Client: How does a nanobody grip a largely greasy patch, rich in phenylalanine, valine and alanine, while accommodating the charges and backbone groups among them? My target is an NlpC/P60 domain-containing protein from Gammaproteobacteria.

Target sequence: MYVRWEGVPYQFGGNDRYGIDCSAFTKVAFNEAFAMSLPRTTENQSKVGKQVSYKDAKPGDLVFFKTAYKQRHVGVYMGNKAFMHASTSKGVIISRLDNPYWANAFWHFRRVN

Starting nanobody: EVQLVESGGGLVQAGGSLRLSCAASGFTSGYLVMGWYRQAPGKQRVVVASILVGGPEYYPDSVKGRFTISRDNAKNTVYLQMNSLKPEDTAVYYCAKLDYRGFLRMHWGQGTQVTVSS

Structure prediction before any mutation:
Amino acid sequence: MYVRWEGVPYQFGGNDRYGIDCSAFTKVAFNEAFAMSLPRTTENQSKVGKQVSYKDAKPGDLVFFKTAYKQRHVGVYMGNKAFMHASTSKGVIISRLDNPYWANAFWHFRRVN
Amino acid sequence: EVQLVESGGGLVQAGGSLRLSCAASGFTSGYLVMGWYRQAPGKQRVVVASILVGGPEYYPDSVKGRFTISRDNAKNTVYLQMNSLKPEDTAVYYCAKLDYRGFLRMHWGQGTQVTVSS
């Protein structure tokens, strides 16, 4: 089952409602939660902290995917195979790791805190 | 619209304890971050306890072991238990929630003063 929320524009510093991307979303979340500054890009975020196995992943871990055209995507794991992530077209949504698309794109987890 | 109201601040002697409460109203079941932040005179507002959605609690080293965040989802209330208080803990304490529905925006409470006398 997939849970979808209508788009949530990023408004840090007064930006418009369609400006947030996946790595900006995680950067804001981790700044506010942990007082840490994640790198701006998904690629650089994929290298922080320590890698965590799929079975050891816990809520709050970053989850990374390899999507089409060698692009990377990142979200925040929520446990129970659910993750929260943002896109420029859809805003913030909750998706599942066992969805065929995300399962095929899955890369690894990172624990930063 | 989310509204947050803090309570439980006051004057306490060093070594003492206080429990802060943050009552949330409005549509509150969806947050990315919920936490307690403090601002001492002339300083920036900083996190002292937080919860990332579904994830672990976070505490900076300055309060770790002394402060505990907790929540009661049935009451839409978040608490901060502060033990072994020090004069340097004197600040205005704010409850805040990073909401992801509508806008990715921090919602702040009005703040409650905590004063720790030596």

Consultant: Every structure and binding effect here is a prediction, as none of these binders has been made or assayed. Numbering runs sequentially along each chain, without an antibody scheme. Each mutant is built on and compared with the incumbent, the best design so far.

Client: What does V33Y do in CDR1?

Consultant: It is predicted to weaken binding greatly. Valine rests against target A29, E32 and A33, whereas the tyrosine mutant has no reliable placement. The ring may be too bulky so close to that helix.

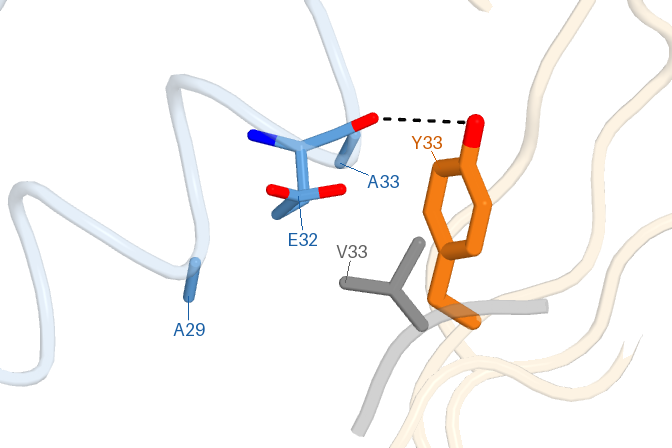
V33Y near target A29, E32 and A33, with the old side chain gray, the new one orange and target residues blue. Only one of the repeated predictions is pictured each time, with dashes for its possible hydrogen bonds; the text goes by what most predictions agree on, which may be fewer bonds.

Client: And M34L, next door?

Consultant: This is predicted to be beneficial, and the mutant becomes the incumbent. Neither side chain touches the target consistently, but binder V53 gains contact with target M78. The effect may be indirect, with leucine changing how the loops are supported.

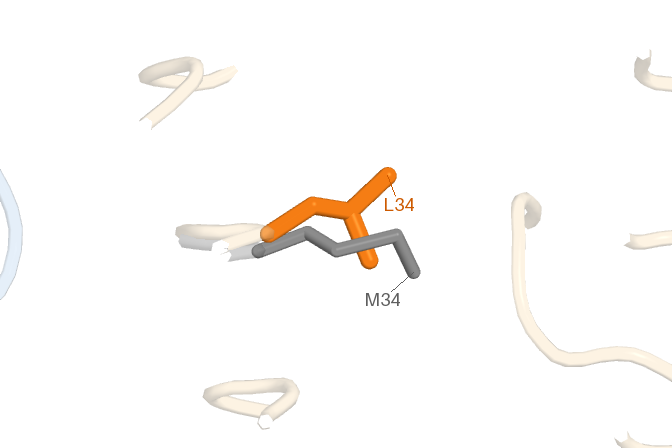
M34L, with no target residue close enough to draw.

Client: How about G55V in CDR2?

Consultant: It is predicted to be highly damaging. Glycine only grazes target P59, while valine presses on target F34, P59 and G60. The binder shifts, its V33 losing target E32 and its L52 losing target A33 and V76. The new contacts seem to cost more useful ones.

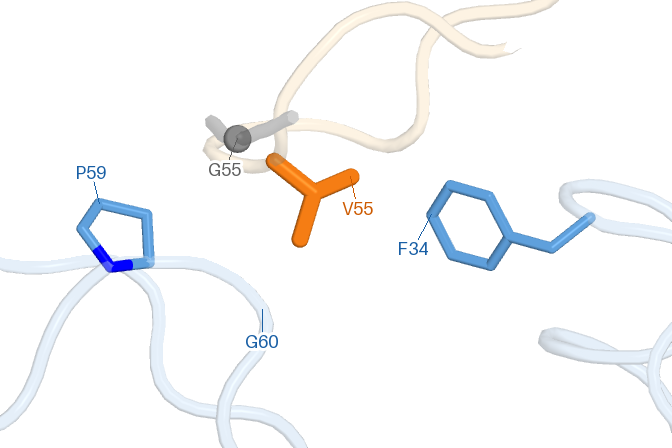
G55V beside target F34, P59 and G60.

Client: What happens with L104Y in CDR3?

Consultant: Binding is predicted to weaken sharply. Tyrosine keeps leucine's contacts with target I20, F25 and V28, adds target Y10 and V92, and hydrogen-bonds to the F25 backbone. Those gains don't explain the result, though the binder also moves, perhaps to accommodate the ring.

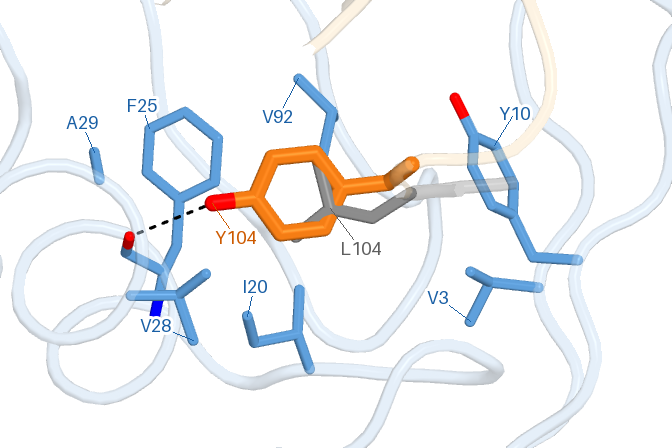
L104Y among target Y10, I20, F25, V28 and V92.

Client: What about L32R in CDR1?

Consultant: That is predicted to be strongly deleterious. Leucine lies against target F25 and A29, and with arginine no dependable binding arrangement emerges. This nonpolar spot probably cannot compensate for burying a charge.

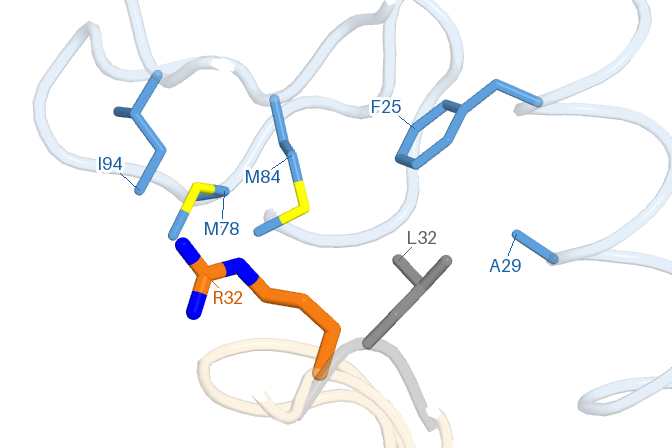
L32R laid onto the earlier design's pose, near target F25, A29 and M84.

Client: And P56A in CDR2?

Consultant: It is predicted to strengthen binding, so the incumbent now carries M34L+P56A. Proline leans on target F34, while alanine merely brushes target F34, P59 and G60. Lighter contact doesn't itself explain the gain, but removing proline's backbone constraint may let the loop settle better.

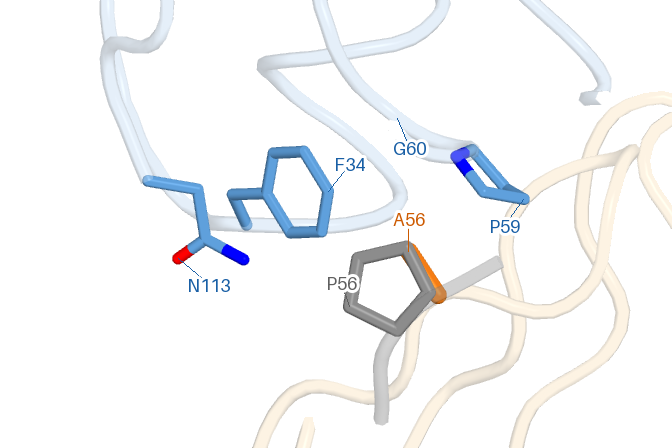
P56A beside target F34, P59, G60 and N113.

Client: What does G55V do on this background?

Consultant: It is predicted to weaken binding, less severely than before. Valine turns a glancing touch on target P59 into packing, and binder V53 reaches target V76. Since added contact fails to help on either background, the loop may need backbone angles that glycine adopts more easily.

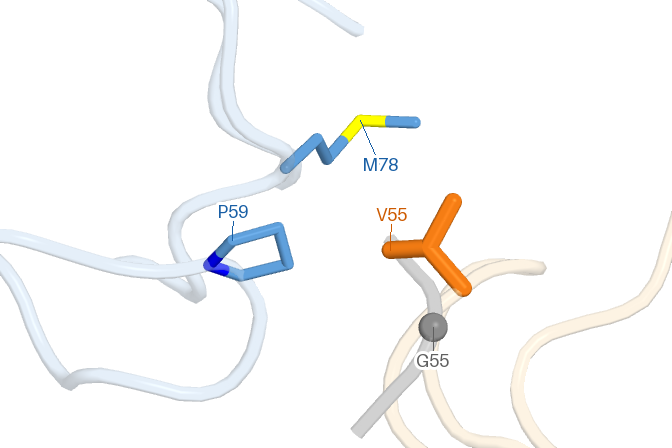
G55V near target P59 and M78.

Client: How does Y58Q fare, also in CDR2?

Consultant: The mutation is predicted to be very damaging. Both residues meet target F34, but a flexible, polar amide is probably a poor substitute for a broad ring against phenylalanine.

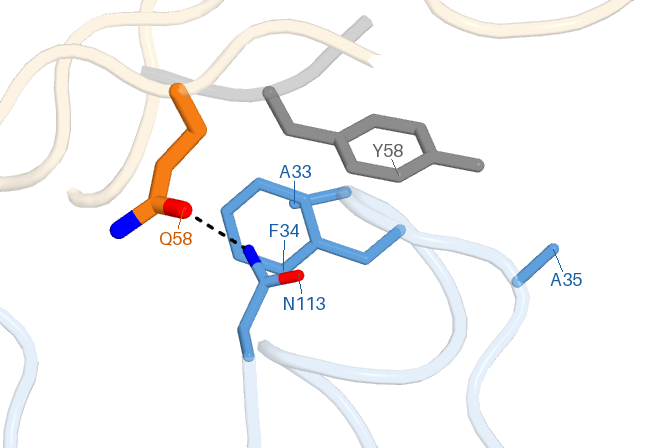
Y58Q with target A33, F34, A35 and N113.

Client: And Y58I?

Consultant: This too is predicted to weaken binding greatly. Isoleucine keeps target F34 and adds target A33, while binder L52 loses that alanine and binder V53 gains target V76. Hydrophobicity alone apparently cannot replace tyrosine's flat shape.

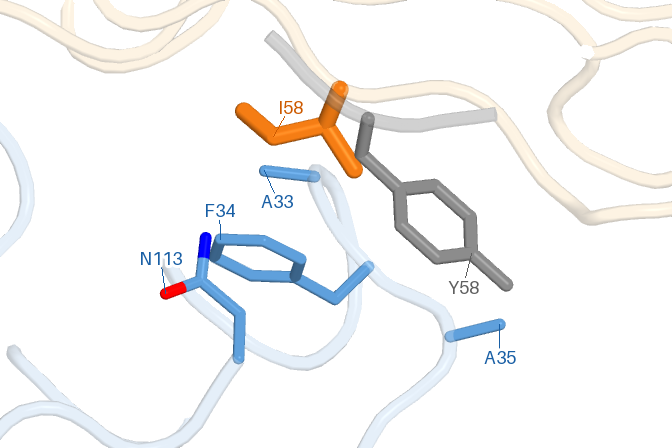
Y58I with target A33, F34, A35 and N113.

Client: What about S50W in CDR2?

Consultant: It is predicted to be severely deleterious. Serine nestles against target A33 and hydrogen-bonds to its backbone. With tryptophan the binder docks differently, and the ring meets target M78, A82 and I94 instead. The original spot likely suits a small hydrogen-bond donor.

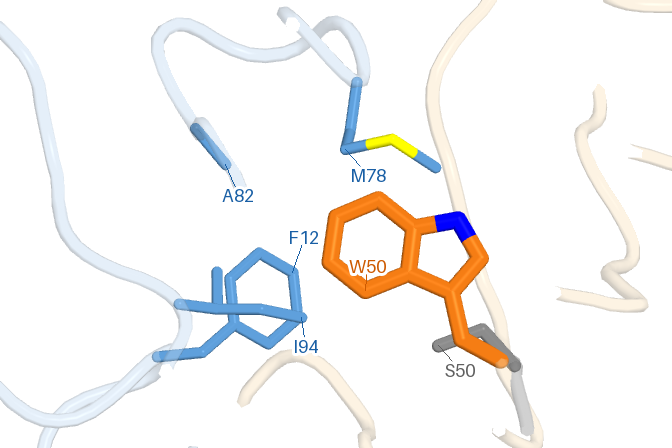
S50W with the old binder laid onto the new pose, near target M78, A82 and I94.

Client: Back in CDR1, what does L32I do?

Consultant: It is predicted to be neutral, so the incumbent keeps leucine. Isoleucine preserves the contacts with target F25 and A29, and binder L98 picks up target V28. A similarly sized aliphatic group seems to serve about equally well.

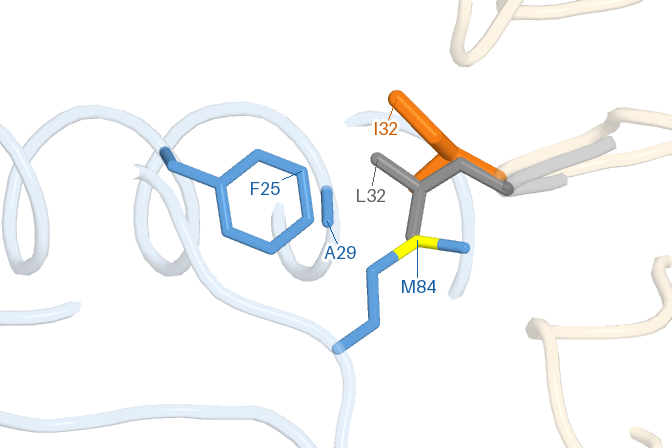
L32I beside target F25, A29 and M84.

Client: And L32P?

Consultant: Proline is predicted to be highly damaging. Where leucine covers target F25 and A29, this mutant cannot be placed with confidence. Although nonpolar, proline has less reach and may distort the loop.

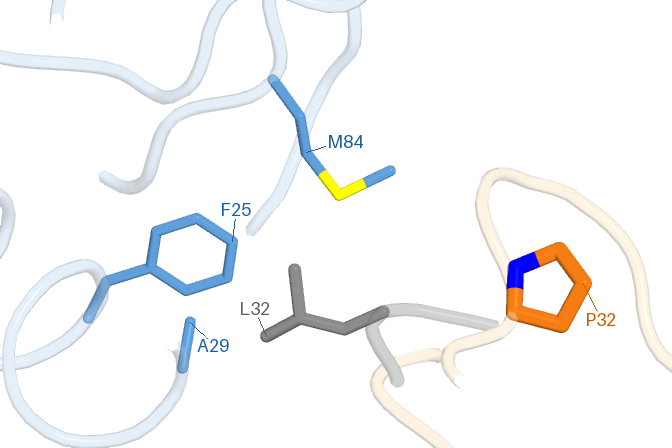
L32P laid onto the earlier design's pose, near target F25, A29 and M84.

Client: How does M106R fare in CDR3?

Consultant: Binding is predicted to weaken. Arginine lies against target E32, as methionine does, and adds a salt bridge to it. The contacts don't account for the loss, though an ion pair may not repay the cost of stripping water from both charges.

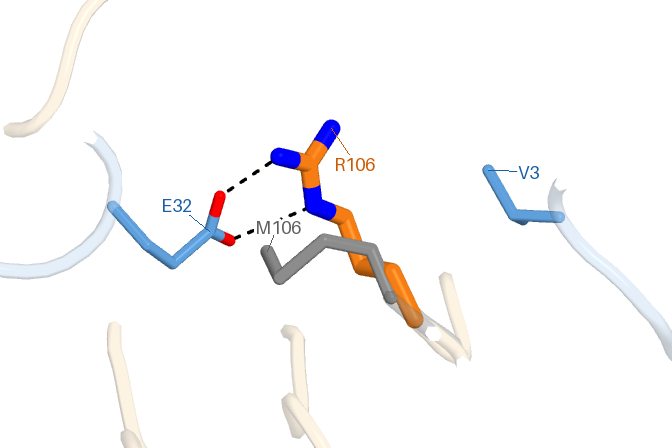
M106R with the old binder laid onto the new pose, near target V3 and E32.

Client: What about F103H in the same loop?

Consultant: It is predicted to be tolerated, without displacing the incumbent. Phenylalanine contacts target R4, while histidine meets target R17 as the binder shifts. Either ring can lie against an arginine, which may make this an even trade.

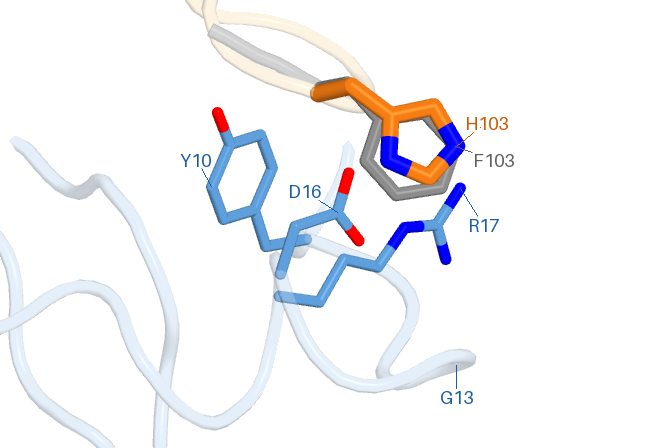
F103H with the old binder laid onto the new pose, near target Y10, D16 and R17.

Client: And L104S?

Consultant: That is predicted to weaken binding substantially. In the current incumbent, leucine sits against target W5 and F25. Serine scarcely reaches W5, and the binder moves. Together with the tyrosine mutant, this suggests a need for a medium-sized nonpolar side chain.

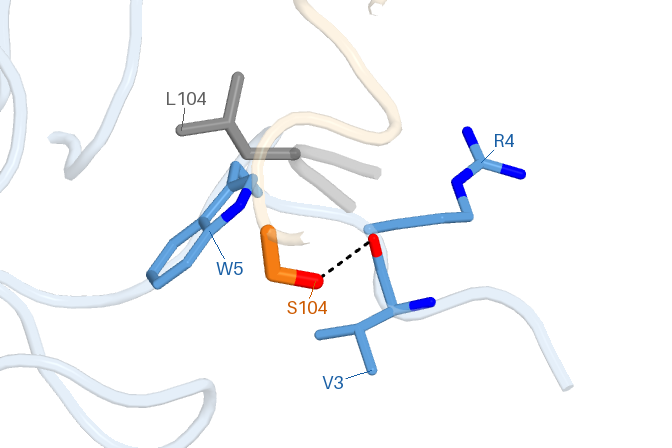
L104S with the old binder laid onto the new pose, near target V3, R4 and W5.

Client: What does V33F do in CDR1?

Consultant: It is predicted to be strongly deleterious. The ring retains valine's contacts with target E32 and A33, but the binder is displaced. Its L32 trades target A29 for M84, and its L52 loses target F30 and A33, although its Y58 gains a hydrogen bond to the target F34 backbone. As with V33Y, bulk is the likely problem.

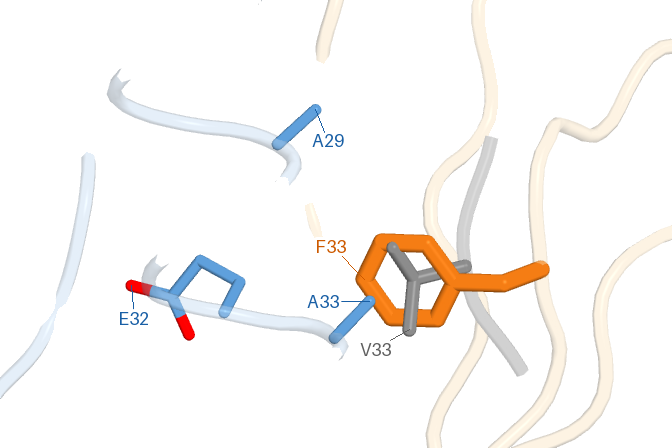
V33F against target A29, E32 and A33.

Client: How about Y58L in CDR2?

Consultant: Binding is predicted to weaken sharply. Tyrosine rests on target F34, whereas the leucine mutant finds no convincing fit. Alongside glutamine and isoleucine, this points to the ring's importance, though no mutant separates the ring from its hydroxyl.

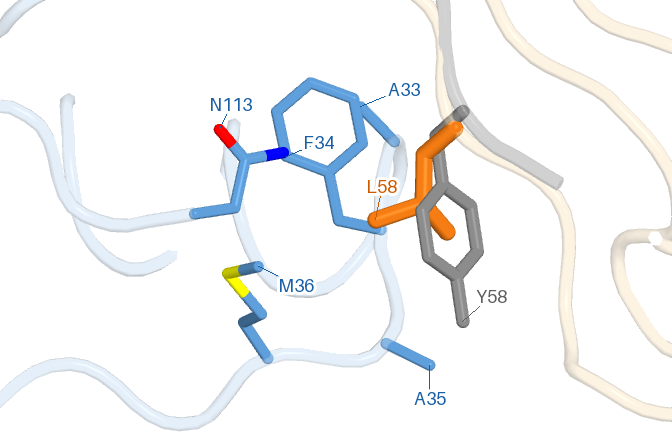
Y58L near target A33, F34, A35 and M36.

Client: Which design comes out best overall?

Consultant: M34L+P56A, which has a confidently modelled interface and is predicted to bind far better than the starting nanobody.

Its sequence: EVQLVESGGGLVQAGGSLRLSCAASGFTSGYLVLGWYRQAPGKQRVVVASILVGGAEYYPDSVKGRFTISRDNAKNTVYLQMNSLKPEDTAVYYCAKLDYRGFLRMHWGQGTQVTVSS

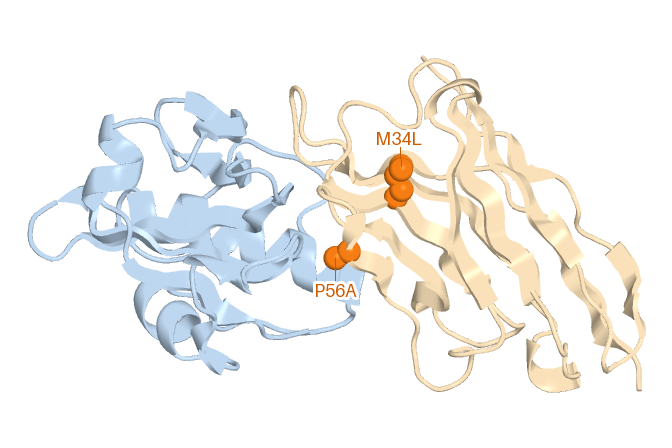
The final complex, with the target pale blue, the binder pale orange and the M34L+P56A side chains as orange spheres.

Client: So what does this target want from a binder?

Consultant: The predictions favor closely fitted hydrophobic side chains around the target's helical stretch from F25 to F34. On the binder, that means leucine or isoleucine at 32, compact valine at 33, tyrosine at 58 and leucine at 104. Binder L52, V53 and Y100 extend the nonpolar contact onto the target's strands, though no mutant probes them. Binder Y37 and the small S50 hydrogen-bond to the backbone of target E32 and A33, respectively.

In the binder's supporting positions, the predictions prefer leucine at 34, glycine at 55 and alanine at 56. They argue against large rings at 33, 50 or 104, serine at 104, arginine or proline at 32, non-aromatic replacements at 58, and arginine at 106. Preserving the fit along the helix appears to matter more than adding contacts.